Student: The target is an HTH crp-type domain-containing protein from Mesorhizobium, with this sequence: MGQGIGGHDALGRFAHLACELYARMKVMGLVRDNSYPLPLTQVQLGETIGASVVHVNRILKKLRADSLLEHKEGRLVIMNWDGLCEAADFDAGYLNLRDTLHLDLTPAADG

The starting design is a 92-residue minibinder: MEETEEERRRRREEFIAELRALLRLIKRLIARLRRDFPEEAREEIRELEVFQLQAYAFIVLVKAGRLDDDVVRRLIREIRRFLRRVRREFGL

Backbone model:
Amino acid sequence: MGQGIGGHDALGRFAHLACELYARMKVMGLVRDNSYPLPLTQVQLGETIGASVVHVNRILKKLRADSLLEHKEGRLVIMNWDGLCEAADFDAGYLNLRDTLHLDLTPAADG
Amino acid sequence: MEETEEERRRRREEFIAELRALLRLIKRLIARLRRDFPEEAREEIRELEVFQLQAYAFIVLVKAGRLDDDVVRRLIREIRRFLRRVRREFGL
Repeated sequence: MGQGIGGHDALGRFAHLACELYARMKVMGLVRDNSYPLPLTQVQLGETIGASVVHVNRILKKLRADSLLEHKEGRLVIMNWDGLCEAADFDAGYLNLRDTLHLDLTPAADG
Repeated sequence: MEETEEERRRRREEFIAELRALLRLIKRLIARLRRDFPEEAREEIRELEVFQLQAYAFIVLVKAGRLDDDVVRRLIREIRRFLRRVRREFGL
């Protein structure tokens, strides 16, 4: 079996985009309960990431099945932040995203 | 502050037009970076893709009247700043 989402280029890229978007939406005050508005269709998502709607559907189904995130009712809901970050190879504490956004990106943490 | 519905609608249309113009610029820059700097600009391309998603979402939310004007202006300013930085870094 595969190594989970971290071994997939397209799935890992989408996971990374979801983490980065979370940080940006949080700066804008649009995050609620580890979710943010993403009122795009899967076709529109595919246009952004260079994937067909079939591929986007498959990616979203896999991420939901792994309990990492879900896209529903115009919102993207992060179900497991640490797991999603691992799948994305996302290091919010290292990159200039943290410096640029002036945020602590860890959920429910002071530091 | 007694803003009319027509004034609110006009401002929403202006925001949408501005966001759509930025989306066109982002698309062109991504295409250029993928062609000329595919490895060197990998992180910048990813950040631009995130801005695309955010801008698309903002267009929908602005149409629905669900965003404060200051939030929209902040995104527009951040995208413009980032575009200027990328162009400077890669000589574009």

How does it sit on the target?

Tutor: None of these binders has been made or tested, so structures and outcomes alike are predictions. The binder's second helix supplies most of the interface. Its V50, L53 and Q54 lie against a target helix around L21, while its E47 forms a salt bridge with target R24. Further along, binder Y56, A57, V60 and L61 cover the target stretch from P37 to L40. Binder F58, loop residue L67 and the third helix gather around target M28 and L30.

Student: Taking that design as the reference, how does L67→V + V71→G compare?

Tutor: It probably underperforms the reference. Binder L67 rests on target L30 and binder V71 on target M28, and neither smaller replacement keeps its contact. Lost hydrophobic packing is a likely cause, and glycine may also loosen the third helix.

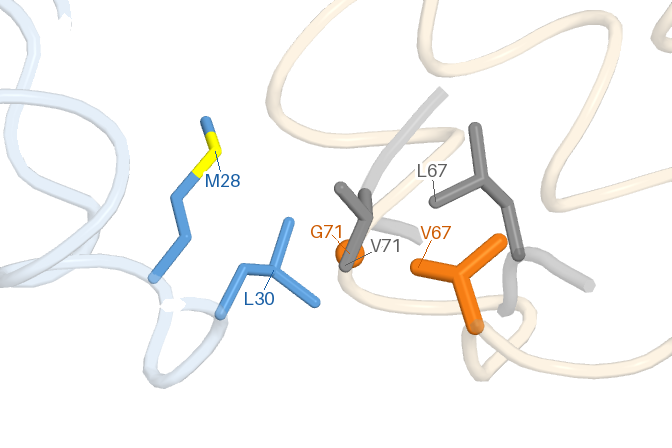
L67→V + V71→G near target M28 and L30, with old side chains in gray, new ones in orange and target residues in blue. The close-ups each come from a single predicted structure, whose polar contacts are dashed; a bond that most other predictions lack is treated as absent in the text.

Student: What would you anticipate from I30→K + E49→K?

Tutor: A predicted improvement, and this becomes the reference. In the binder's first helix, I30 has no lasting contact, whereas K30 hydrogen-bonds to the backbone of target T48. In the second, E49 only grazes the target, while K49 lies against target L17. Binder Q52 also gains a hydrogen bond to target T48. Lysine's long hydrocarbon stem and donor tip seem to suit this area, though neither mutation can take the credit alone.

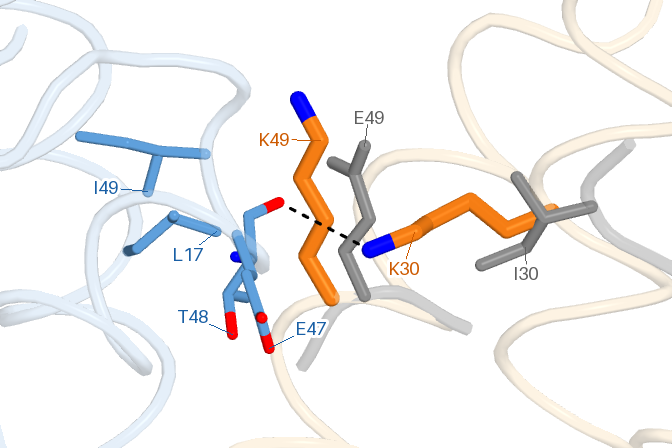
I30→K + E49→K near target L17, T48 and I49.

Student: I'm curious whether E47→S + K49→H holds the target more firmly.

Tutor: No, about as firmly in the prediction, so the reference stays. Serine gives up the salt bridge to target R24. Histidine trades target L17 for packing and a backbone hydrogen bond at target T48, while binder Q52 loses its hydrogen bond there. Gains and losses may cancel.

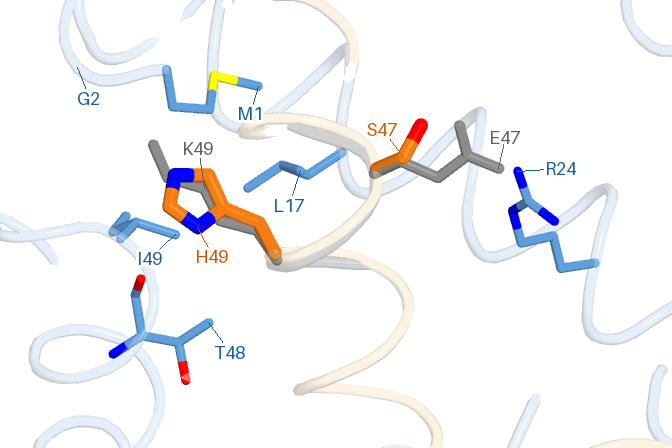
E47→S + K49→H near target L17, R24 and T48.

Student: Does F51→D + R81→N leave binding unchanged?

Tutor: No, predicted binding drops sharply, and the binder cannot be placed reliably. In the reference, binder F51 leans on target R24, and R81 in the third helix forms a salt bridge with target D104. Short polar replacements could remove both supports, but their contacts are unknown.

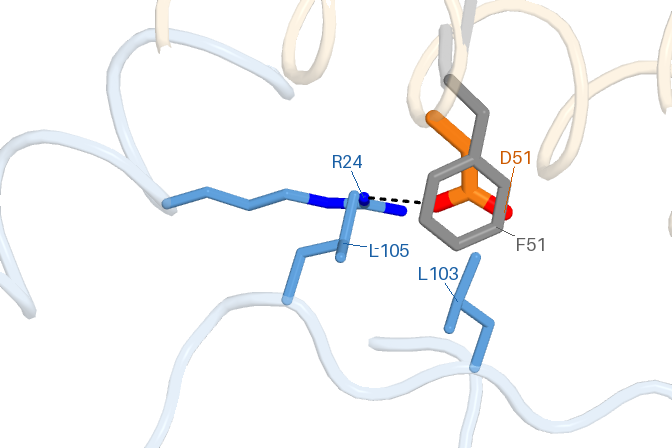
F51→D near target R24, L103 and L105.

Student: How does R46→K + V60→K measure up against the reference?

Tutor: It probably falls short. Binder R46 contacts target H16 and forms a salt bridge with target E20, whereas lysine merely brushes that histidine. Further along the second helix, K60 keeps valine's contact with target P39 and adds a hydrogen bond to its backbone. That bond apparently cannot offset the pair's costs, perhaps chiefly the lost salt bridge.

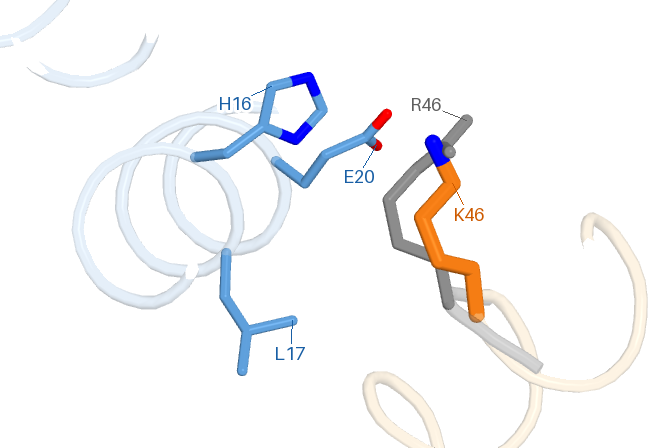
R46→K near target H16, L17 and E20.

Student: What outcome would you expect from K30→R + E47→D?

Tutor: Essentially no predicted change. Arginine keeps the hydrogen bond to the backbone of target T48. Aspartate keeps the salt bridge with target R24, although it sits near the like charge of target E20. Both replacements seem to do the old jobs, and neither is carried forward.

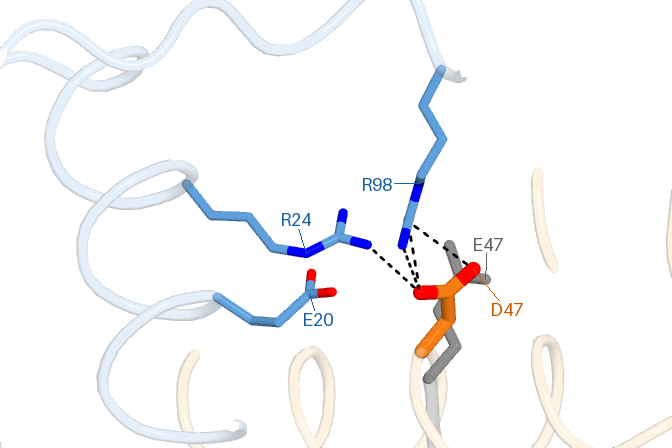
E47→D near target E20, R24 and R98.

Student: Is the target bound more firmly with L53→D + F58→M?

Tutor: No, it is predicted to be bound far less firmly, with no dependable arrangement of the complex. Binder L53 normally nestles among target L21, L38 and T48, and binder F58 meets target L30. Burying a charge among leucines is costly, so I suspect the aspartate, but losing the aromatic ring may matter too.

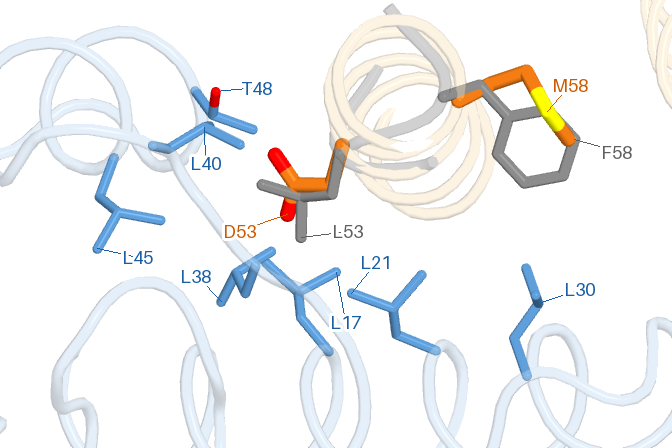
L53→D + F58→M laid onto the reference's pose, near target L21, L30, L38 and T48.

Student: Does binding stay the same with K30→R + F58→H?

Tutor: No, it falls steeply in the prediction. Arginine again keeps the bond to target T48, but where phenylalanine presses against target L30, histidine only skims target M25 and L30. Since K30→R is tolerated alongside E47→D, the likelier cause is a smaller, more polar ring on this hydrophobic patch.

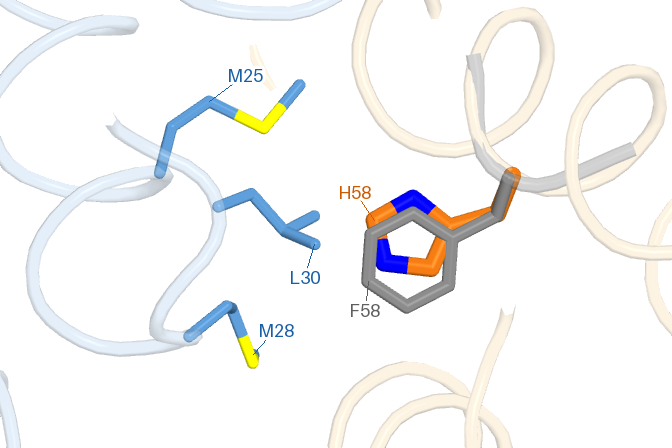
F58→H near target M25, M28 and L30.

Student: Evaluate L61→S + R88→F against the reference.

Tutor: It probably does worse. Binder L61 covers P37 on a target strand, which serine hardly reaches. Packing of binder R46 on target E20 and binder V71 on target M28 also disappears. Binder position 88 has no stable contact with either side chain, so the evidence points toward the missing leucine.

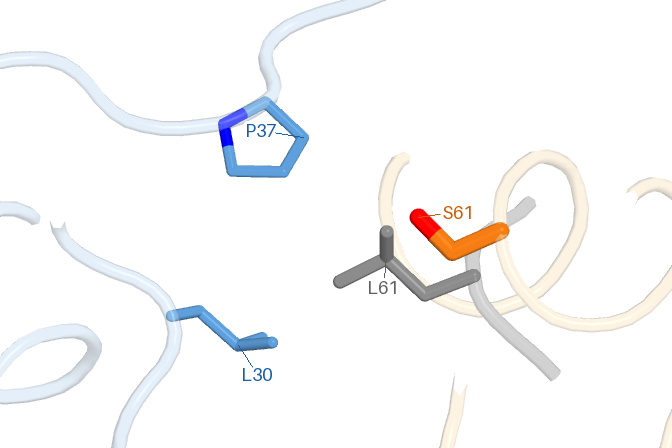
L61→S near target L30 and P37.

Student: What would you anticipate for R74→M + R88→Y?

Tutor: Essentially no change is predicted, so the reference stands. Methionine lies against target M28 as binder R74 does, suggesting that arginine's long stem matters more here than its charge. Binder position 88 again makes no lasting contact. Binder K49 and R66 come near target R13 and R75 respectively, without an evident net penalty from the like charges.

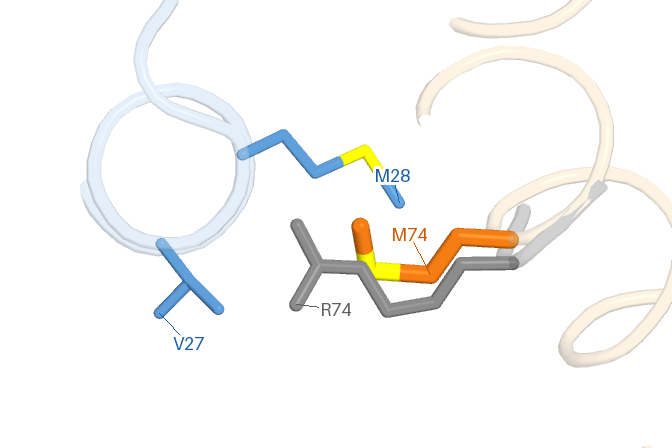
R74→M near target V27 and M28.

Student: I wonder whether V50→N + R81→N tightens the hold on the target.

Tutor: No, the modelled hold is weaker. Binder V50 touches target E20, L21 and R24, and asparagine retains only the leucine. Binder N81 loses the salt bridge to target D104, while binder R74 and L75 come off target M28. Both poorer nonpolar packing and the missing charge pair could contribute. R81→N also appears in the much larger decline with F51→D, which hints that the aspartate does much of the damage in that trial.

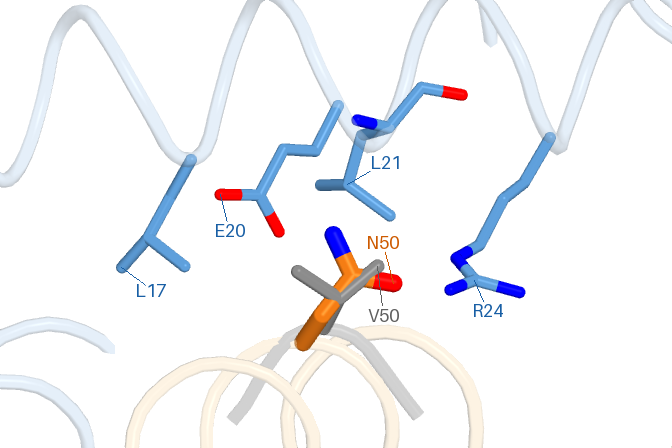
V50→N near target E20, L21 and R24.

Student: Does E43→D + E78→D leave binding unchanged?

Tutor: Yes, it is computed to be about the same, and the reference stays. Binder E43 has no steady contact, and aspartate just grazes target N96. Binder E78 brushes target M28 and H102, and aspartate brushes only the methionine. Shortening these peripheral side chains while keeping their charge seems to matter little.

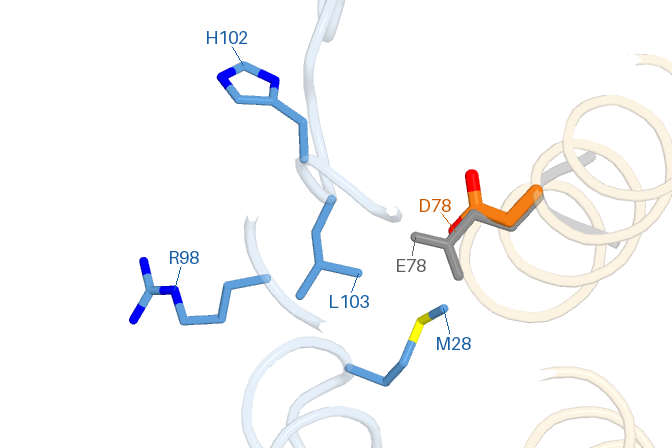
E78→D near target M28, R98 and H102.

Student: How does Y56→L + A57→S compare with the reference?

Tutor: It probably outperforms it, and becomes the new reference. Leucine keeps tyrosine's contact with target L40 but gives up packing and a hydrogen bond at target Q44. Serine sits against target P39, as alanine does. These contacts do not explain the gain, and the trial does not separate the two mutations.

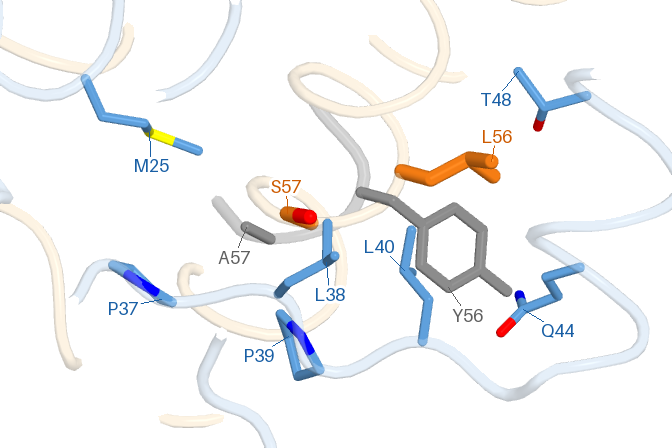
Y56→L + A57→S near target P39, L40 and Q44.

Student: What would you expect from L67→F + L75→K?

Tutor: A large predicted decline, with no trustworthy placement of the binder. In the reference, binder L67 meets target L30 and binder L75 meets target M28. Phenylalanine may crowd the loop, and lysine brings charge to a hydrophobic patch, so either could be responsible.

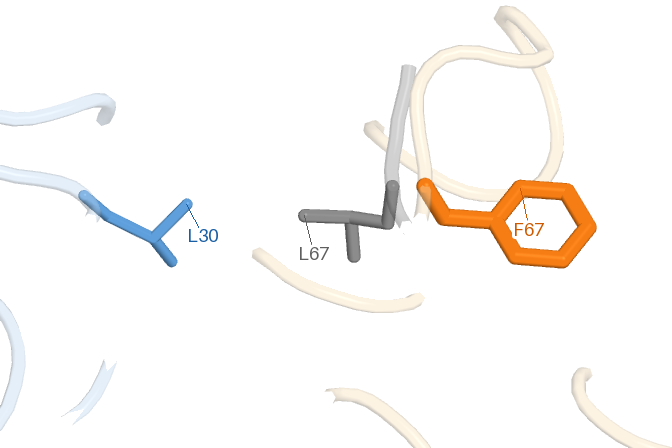
L67→F laid onto the reference's pose, near target L30.

Student: Does L53→I + S57→N grip the target more firmly?

Tutor: No, the predicted grip is much weaker, even though local contacts grow. Isoleucine keeps target L21 and T48 and adds target L17. Asparagine keeps target P39, adds target M25 and L38, and hydrogen-bonds to the backbone of target P37. However, binder K30 loses its bond to target T48, and binder R46 and K49 stop packing against target E20 and L17. Isoleucine's branching near the backbone or asparagine's extra bulk may shift the helix at the expense of those contacts.

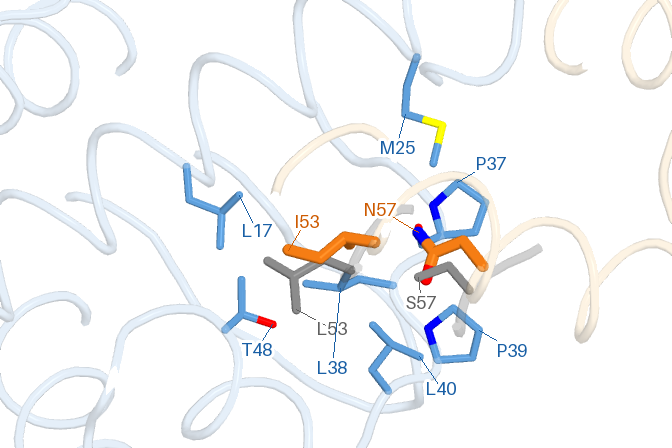
L53→I + S57→N near target L17, M25, P37, P39 and T48.

Student: Is binding unchanged by L61→F + R74→V?

Tutor: No, it is expected to fall a long way. Phenylalanine keeps target P37 and also reaches target P39, but valine scarcely meets target M28, where arginine lies snugly. Since methionine is tolerated at binder position 74, valine may simply be too short, although the larger ring at binder position 61 could also fit poorly.

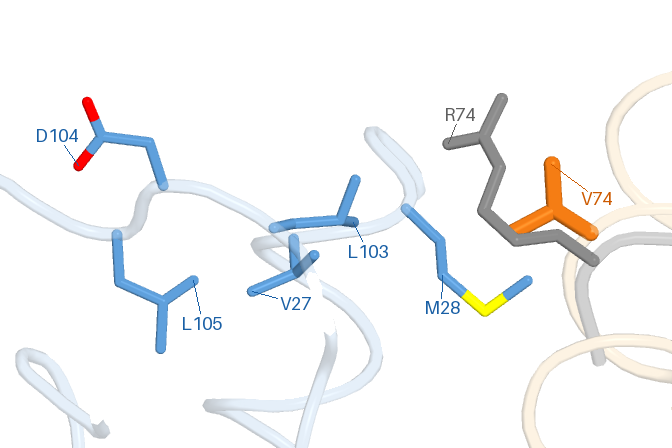
R74→V near target V27 and M28.

Student: Which design comes out best overall?

Tutor: The one carrying I30→K + E49→K + Y56→L + A57→S. It is predicted to bind far better than the start, and its interface is modelled with confidence. Its sequence is: MEETEEERRRRREEFIAELRALLRLIKRLKARLRRDFPEEAREEIRELKVFQLQALSFIVLVKAGRLDDDVVRRLIREIRRFLRRVRREFGL

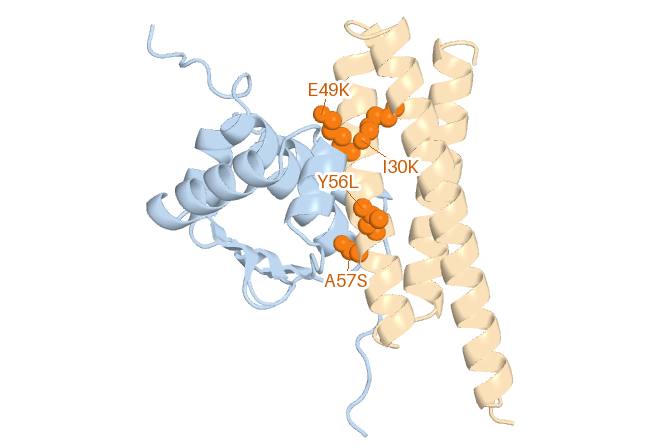
The final complex, with the target in pale blue, the binder in pale orange and side chains that differ from the start as orange spheres.

Student: So what does this target want from a binder?

Tutor: The predictions favor a closely fitted, mostly hydrophobic second helix. Binder V50 and L53 cover target L21, binder F51 meets target R24, and binder F58 lies on target M25 and L30. Along the target stretch from P37 to L40, they favor binder L56, V60 and L61 around a small residue such as S57. Target M28 and L30 appear to want the nonpolar L67, V71 and L75 of the binder, plus a long side chain, arginine or methionine, at its position 74.

Around that core, the predictions favor the binder's K30 and K49 together, reaching the target's T48 backbone and L17, and its R46 paired with target E20. Binder positions 43, 47 and 78 tolerate the replacements tried. Because the mutations come in pairs, each single-position preference is an inference. The predictions argue against shrinking the hydrophobic anchors at binder positions 61, 67 and 71, putting polar or charged groups at 50, 51, 53, 58 or 75, and adding local contacts at the cost of those elsewhere along the interface.